# Swaps in an antibody Fv against L-rhamnose mutarotase

The target, L-rhamnose mutarotase: MRVALHTKVRADRVAEYEAAHREVPAELTAAIRAAGASSWTIWRSGTDLFHVLECEDYARLLAELEQLPVNVAWQARMAESLDVVHDYSGAGADAGLPLVWELP

The starting Fv, numbered sequentially along each chain: VH: QVQLVQSGAEVKKPGASVKVSCKGSGYDFFAYFVHWVRQAPGQRLEWIGEIFPYFKLTKYNQKFKGRVTLTVDISASTAYMELSSLRSEDTAVYYCARRNYRKPRALDIWGQGTLVTVSS VL: DVVMTQSPLSLPVTPGEPASISCRSSQSLQSSNGKNYLNWYLQKPGQSPQLLIYGASNRASGVPDRFSGSGSGTDFTLKISRVEAEDVGVYYCMQSYYDTPTFGQGTKVEIK

The two are predicted to dock like this:
Amino acid sequence: MRVALHTKVRADRVAEYEAAHREVPAELTAAIRAAGASSWTIWRSGTDLFHVLECEDYARLLAELEQLPVNVAWQARMAESLDVVHDYSGAGADAGLPLVWELP
Amino acid sequence: QVQLVQSGAEVKKPGASVKVSCKGSGYDFFAYFVHWVRQAPGQRLEWIGEIFPYFKLTKYNQKFKGRVTLTVDISASTAYMELSSLRSEDTAVYYCARRNYRKPRALDIWGQGTLVTVSS
Amino acid sequence: DVVMTQSPLSLPVTPGEPASISCRSSQSLQSSNGKNYLNWYLQKPGQSPQLLIYGASNRASGVPDRFSGSGSGTDFTLKISRVEAEDVGVYYCMQSYYDTPTFGQGTKVEIK
């Protein structure tokens, strides 16, 4: 399934946010794949961040990552740069952007 | 119960080093910034630096850069601050504090403080 | 570094009366999303600092509702609606927006 997300970075932390994502921990990327994600792309327009990810089951992905120490630490670090964070908890399973149209 | 417990008071001579410990309990130590702040007698609070335990990311107040080293032992849930080349002006109470990432950059839990006295 | 300036530096109060403490920053503490990175701490005699207010206006857990924070940008105020004996101590504002957090001089509140 494909999920789209919207988050926001602080205007004065854009460079820090991008630098951190050039060195995402291998332990975290391995955990994301093990939780069933096949891709996860982040696009930026100004302070707006748009995520597109493909996964087997988004609710299960969130549940597996929510309490994982490397993800907990990564989310705490990202909160230093983000103005609007996304809820990756069980309640966050409904927080994706609505699909408007898909090419058949 | 969430708390930070610091090591006991120290008396040092000029030129020596001191290492203060700060043990966190009741929370996920690895995922919260630990800040270090000092208060000399009659002076305002002064920020020394911070460390993020899981990634061991550090930042230092430039006033102390070169003399201060922040480290952690995650398995012991303990942060350390080492200050070298001590001077009489370094006499202060040294605090560790937890930064809560859910309360924008607030220091929500503080250690009891460690008095470091530097005298000849 | 960002300079934090408190006024007054000494505040003798009568119990049951209101108190007000001003904090001014040399630079804006407001993010593009409207958050203000201004915190208030109380250091009671012989104790470590305690968080009272975060984000300019949010009370920390366990802080009585007689404490309130307000302001934005560069000008902030801490108010105590009715001072109690347990409120004595030194009050500090702190900015946490910039890379080097800085504190105000402190305001000593004491019972007269």

All structures and outcomes here are computed rather than measured, so real binding may differ.

## Step 1: light-chain K35N

Light-chain Lys35 only grazes target Asp83. Does K35N make the association less stable?

Result: Yes, predicted stability falls, and the starting design remains the parent. No reliable binding geometry emerges, but losing a positive charge near the acidic aspartate may be the cause.

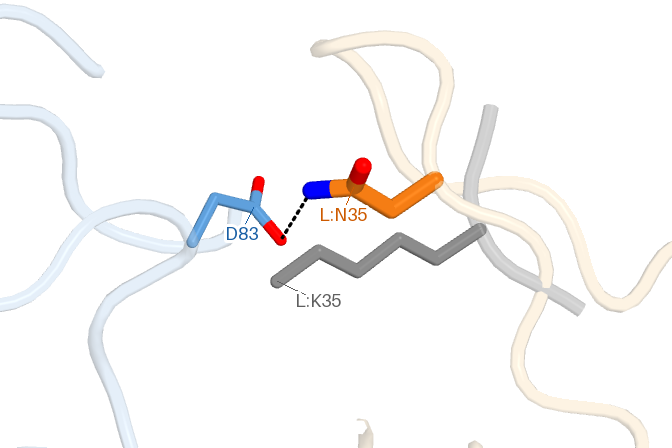
Light-chain K35N beside target Asp83, with the old side chain gray, the new one orange and the target blue. Only one of the repeated predictions is pictured each time, with dashes for its possible hydrogen bonds; the discussion ignores those that don't recur across predictions.

## Step 2: heavy-chain F55A and Y101W

Heavy-chain Phe55 rests against target Pro25, Ala73, Trp74 and Arg77, and heavy-chain Tyr101 against target Ala76 and Ala79. If only improvements merit testing, does F55A with Y101W qualify?

Result: It doesn't; predicted binding drops, and the parent stays. The variant's placement is uncertain. Alanine may leave a hydrophobic gap, or tryptophan may crowd the helix.

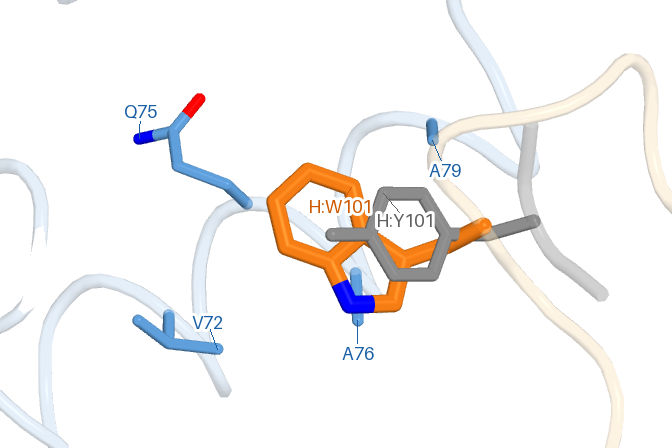
Heavy-chain Y101W with target Val72, Gln75, Ala76 and Ala79.

## Step 3: light-chain S32D

Light-chain Ser32 hydrogen-bonds to target Asp83. How does S32D alter recognition of the target?

Result: Predicted recognition improves, and this becomes the parent. The new aspartate gives up that bond and only brushes target Ala11, so the contacts do not explain the gain.

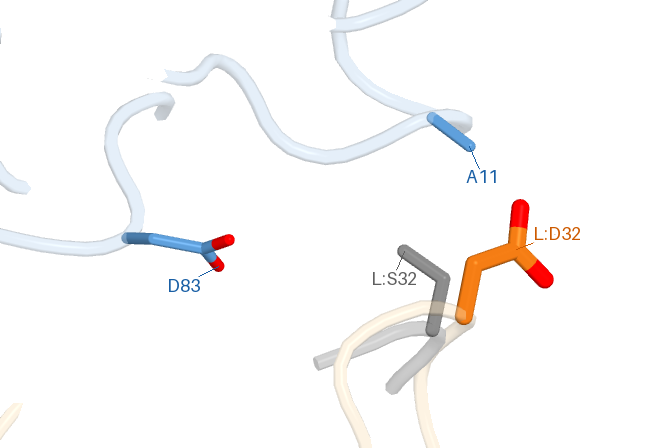
Light-chain S32D with target Ala11 and Asp83.

## Step 4: heavy-chain F30M, K59Y and R105F

Heavy-chain Phe30 touches target Pro69. Heavy-chain Lys59 and Arg105 form salt bridges with target Glu16 and Glu80 respectively, though both lie near positive target Arg13, and the latter also near target Arg10. Do F30M, K59Y and R105F destabilise the complex?

Result: Yes, predicted stability falls sharply, and the parent stays. No dependable pose emerges. Losing the salt bridges may outweigh any relief from charge repulsion.

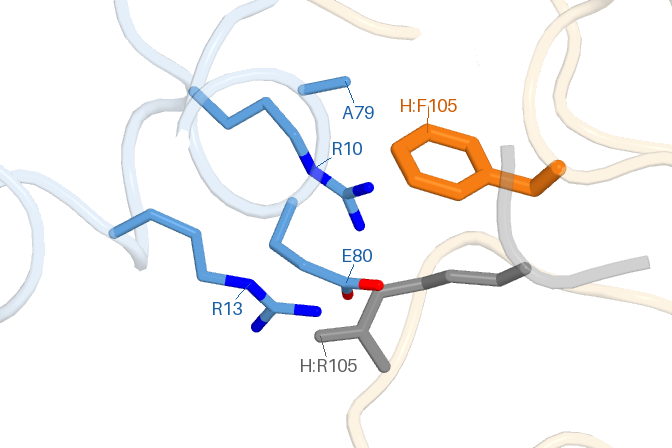
Heavy-chain R105F with target Arg10, Arg13, Ala79 and Glu80.

## Step 5: light-chain S31T

Light-chain Ser31, in CDR-L1, has no consistent target contact. On a budget reserved for better binders, does S31T earn a place?

Result: It does; predicted binding rises, and the swap is kept. Threonine lies against target Arg10 and Asp83 and hydrogen-bonds to the latter, with which light-chain Asn33 gains a backbone hydrogen bond. The added methyl group probably fills space and settles the loop.

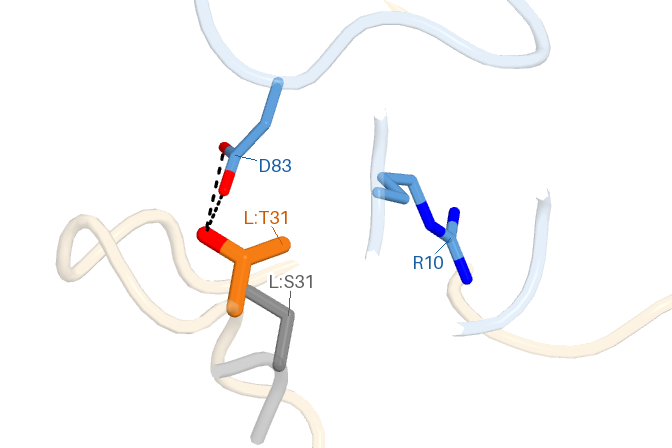
Light-chain S31T with target Arg10 and Asp83.

## Step 6: heavy-chain F33W, F55G and R105K

Heavy-chain Phe33 and Arg105 meet target Glu80 through packing and a salt bridge respectively, while heavy-chain Phe55 covers the patch around target Trp74. How do F33W, F55G and R105K affect recognition?

Result: Predicted recognition worsens greatly, with no trustworthy pose, and the parent stays. Glycine removes an aromatic ring, tryptophan adds bulk and lysine lacks arginine's broad bonding head; any of these could contribute.

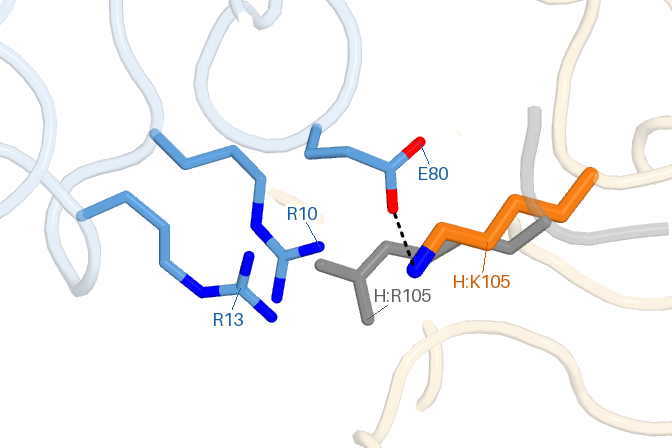
Heavy-chain R105K with target Arg10, Arg13 and Glu80.

## Step 7: heavy-chain F30Y and light-chain Y97F

Heavy-chain Phe30 touches target Pro69. Light-chain Tyr97 lies against target Arg10 and Asp12, with backbone hydrogen bonds to target Arg10 and Arg13. Do F30Y and Y97F weaken the association?

Result: No, it is predicted to strengthen, and both swaps carry forward. Heavy-chain Tyr30 additionally reaches target Val72, while light-chain Phe97 keeps the same contacts, suggesting they need no hydroxyl. Neither swap can be credited alone.

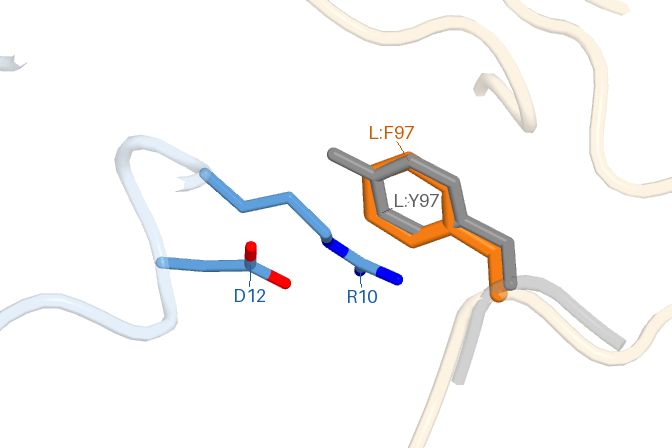
Light-chain Y97F with target Arg10 and Asp12.

## Step 8: heavy-chain Y32F

Heavy-chain Tyr32, in CDR-H1, makes no lasting target contact. Does Y32F qualify as an improvement worth testing?

Result: It doesn't; predicted binding is about flat, and the parent stays. Phenylalanine does not engage the target either, so the hydroxyl probably matters little.

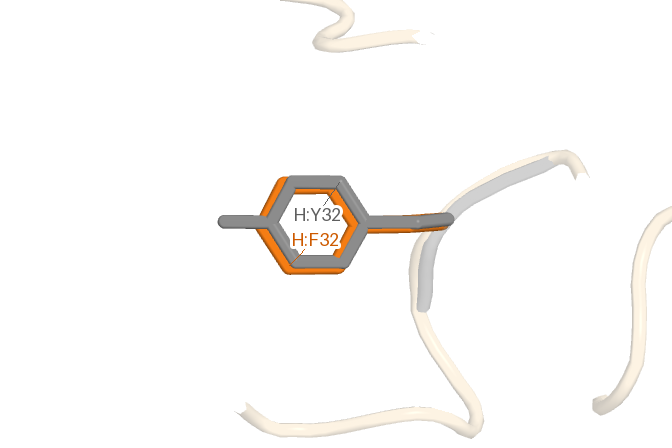
Heavy-chain Y32F, with no target residue close enough to draw.

## Step 9: heavy-chain Y30R, F52P and R105S

Heavy-chain Tyr30 contacts target Pro69 and Val72, heavy-chain Phe52 covers target Ala73 and Ala76, and heavy-chain Arg105 pairs with target Glu80. What do Y30R, F52P and R105S do to recognition?

Result: Predicted recognition is far poorer, and the parent stays. The new arginine retains only target Pro69, proline and serine disengage, and heavy-chain Phe55 loses target Arg77. New contacts elsewhere, including a salt bridge from heavy-chain Lys59 to target Glu80, apparently cannot compensate.

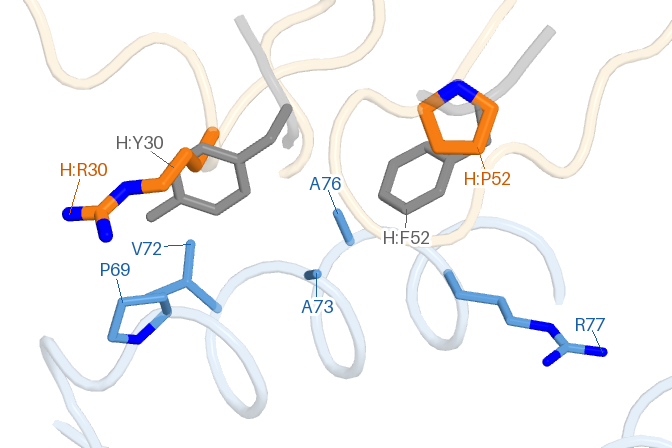
Heavy-chain Y30R and F52P with target Pro69, Val72, Ala73, Ala76 and Arg77.

## Step 10: heavy-chain F55G and light-chain N33H

Heavy-chain Phe55 sits on the patch around target Trp74. Light-chain Asn33 touches target Asp83 and Val84, hydrogen-bonding to the former. Do F55G and N33H make the complex less stable?

Result: Yes, much less stable in the prediction, and the parent stays. Glycine abandons the patch, and heavy-chain Tyr54 loses target Pro69. Histidine keeps the packing and backbone bond but not the side-chain bond. Both sets of losses may count.

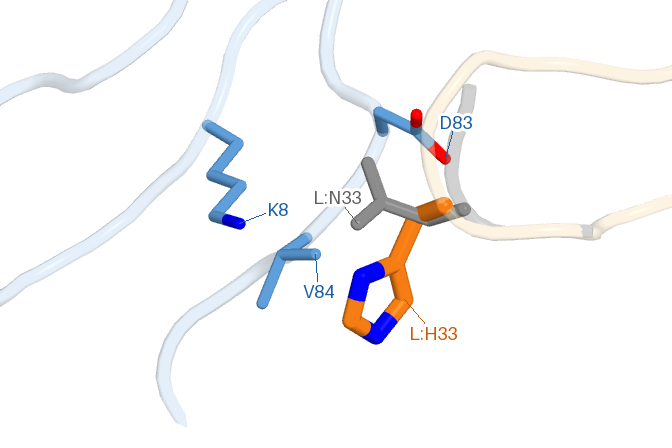
Light-chain N33H with target Lys8, Asp83 and Val84.

## Step 11: heavy-chain F33N and light-chain F97E

Heavy-chain Phe33 leans on target Glu80, and light-chain Phe97 on target Arg10 and Asp12. With funds only for stronger binders, does F33N with F97E make the cut?

Result: It doesn't; predicted binding drops steeply, and the parent stays. The variant cannot be placed reliably. Both rings are gone, and glutamate may be repelled by target Asp12 despite the nearby arginines.

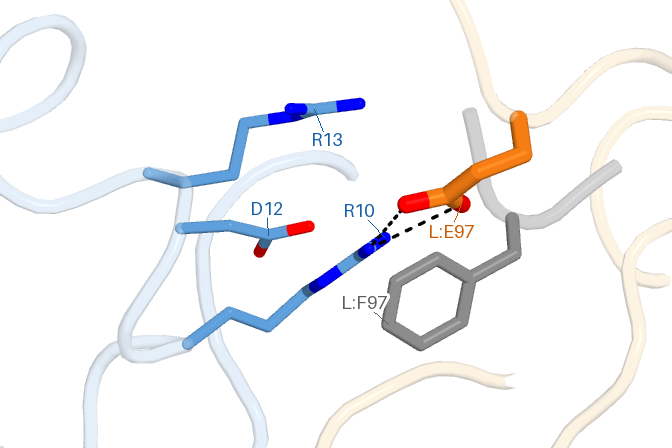
Light-chain F97E with target Arg10, Asp12 and Arg13.

## Step 12: light-chain N33S and Y98F

Light-chain Asn33 bonds to target Asp83 and packs against it and target Val84, while light-chain Tyr98 skims target Arg13. How do N33S and Y98F change recognition?

Result: Predicted recognition improves, giving a new parent. Serine sheds the packing but, unlike histidine, keeps both backbone and side-chain bonding to target Asp83. Phenylalanine still only skims target Arg13. A small hydrogen-bond donor may suit light-chain position 33, though the swaps are not tested separately.

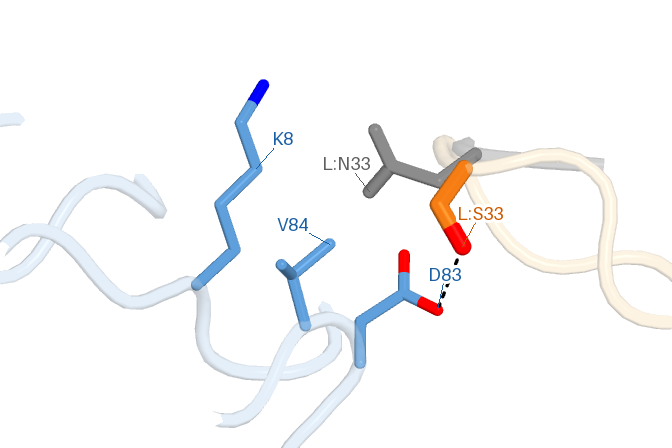
Light-chain N33S with target Lys8, Asp83 and Val84.

## Step 13: light-chain T31S and D32S

Light-chain Thr31 packs against target Arg10 and Asp83, and both it and light-chain Asp32 hydrogen-bond to the latter. Do T31S and D32S loosen the association?

Result: Yes, predicted stability declines, and the parent stays. The hydrogen bonds survive, but threonine's packing disappears and light-chain Phe97 loses target Asp12. This reverses steps 3 and 5, and again suggests that the methyl group helps.

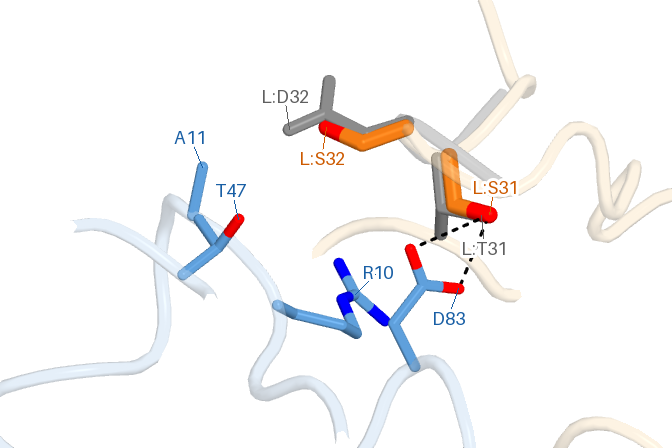
Light-chain T31S and D32S with target Arg10, Ala11, Thr47 and Asp83.

## Step 14: heavy-chain R105Y and light-chain T31W

Heavy-chain Arg105 pairs with target Glu80, and light-chain Thr31 nestles against target Arg10 and Asp83. Does R105Y with T31W belong on a shortlist of improved binders?

Result: It doesn't; predicted binding is far weaker, with no convincing pose, and the parent stays. Tyrosine cannot form the salt bridge, and tryptophan may be too large for threonine's place.

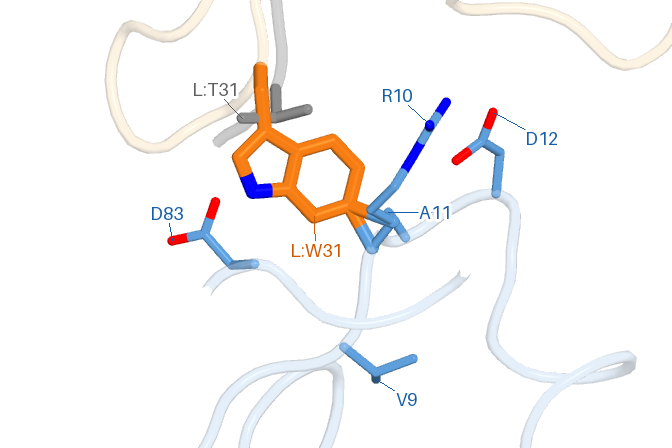
Light-chain T31W with target Val9, Arg10, Ala11, Asp12 and Asp83.

## Step 15: heavy-chain Y30F, light-chain K35N and F97D

Heavy-chain Tyr30 contacts target Pro69 and Val72. Light-chain Lys35 bonds to the backbone of target Asp83, and light-chain Phe97 rests on target Arg10 and Asp12. How does recognition respond to Y30F, K35N and F97D?

Result: It is predicted to worsen greatly, and the parent stays. The binding geometry is unresolved. K35N is already unfavorable alone in step 1, and replacing a ring with an acid may add to the damage.

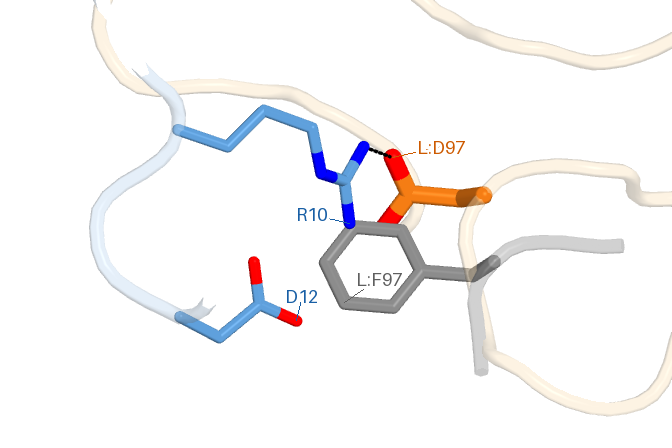
Light-chain F97D with target Arg10 and Asp12.

## Step 16: heavy-chain A31P, F33Y and P104L

Heavy-chain Ala31 grazes target Val72 and Ala76, heavy-chain Phe33 leans on target Glu80, and heavy-chain Pro104 has no regular target contact. Do A31P, F33Y and P104L destabilise the association?

Result: No, predicted stability rises, and all are kept. Proline settles against target Val72, tyrosine only brushes target Glu80, and leucine stays unengaged. Heavy-chain Tyr30 and Arg105 gain packing against target Ala73 and Glu80 respectively. The loops may fit the helix more closely, though no swap is isolated.

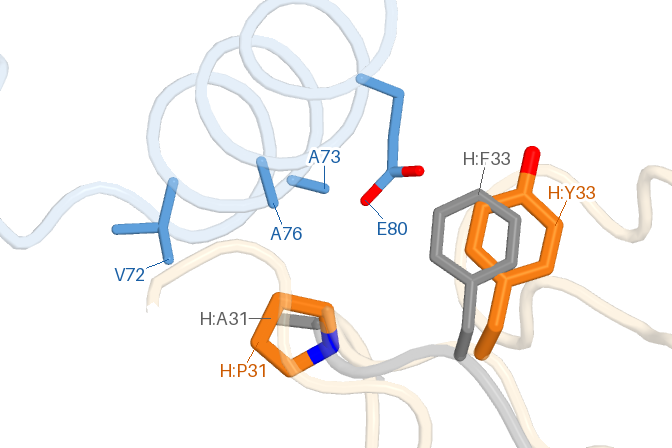
Heavy-chain A31P and F33Y with target Val72, Ala73, Ala76 and Glu80.

## Which design comes out best?

The step 16 design is predicted to bind far better than the start, with a confidently modelled interface. It carries heavy-chain F30Y, A31P, F33Y and P104L, and light-chain S31T, S32D, N33S, Y97F and Y98F.

Its sequence: VH: QVQLVQSGAEVKKPGASVKVSCKGSGYDFYPYYVHWVRQAPGQRLEWIGEIFPYFKLTKYNQKFKGRVTLTVDISASTAYMELSSLRSEDTAVYYCARRNYRKLRALDIWGQGTLVTVSS VL: DVVMTQSPLSLPVTPGEPASISCRSSQSLQTDSGKNYLNWYLQKPGQSPQLLIYGASNRASGVPDRFSGSGSGTDFTLKISRVEAEDVGVYYCMQSFFDTPTFGQGTKVEIK

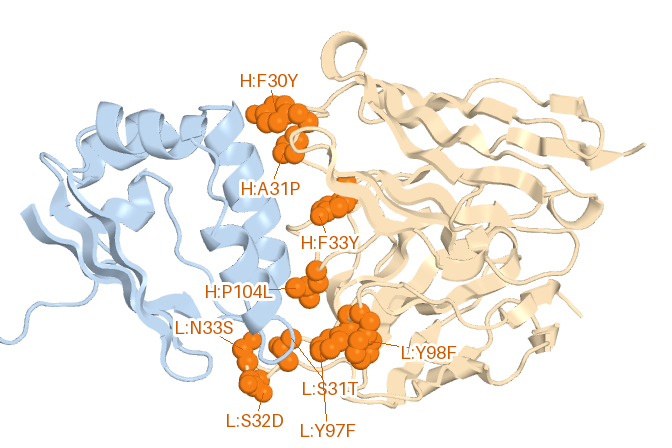
The final complex, with the target pale blue, the binder pale orange and side chains that differ from the start as orange spheres.

## What does this target want from a binder?

The predictions favor aromatic side chains at heavy-chain positions 30, 52, 54, 55 and 101, covering the target's helical face from Pro69 to Ala79. Heavy-chain Tyr54 also hydrogen-bonds to target Glu27, and heavy-chain Arg99 and Arg105 pair with target Glu80.

Around target Asp83, they favor compact polar light-chain residues (Thr31, Asp32 and Ser33) alongside light-chain Lys35. The target's Arg10 to Arg13 loop suits a ring at light-chain position 97 and a salt bridge from light-chain Asp99.

They disfavor asparagine at light-chain position 35. On the less certain evidence of combined swaps, they also disfavor stripping the rings from heavy-chain positions 33, 52 or 55, replacing heavy-chain Arg105, and putting a bulky residue at light-chain position 31 or an acid at light-chain position 97.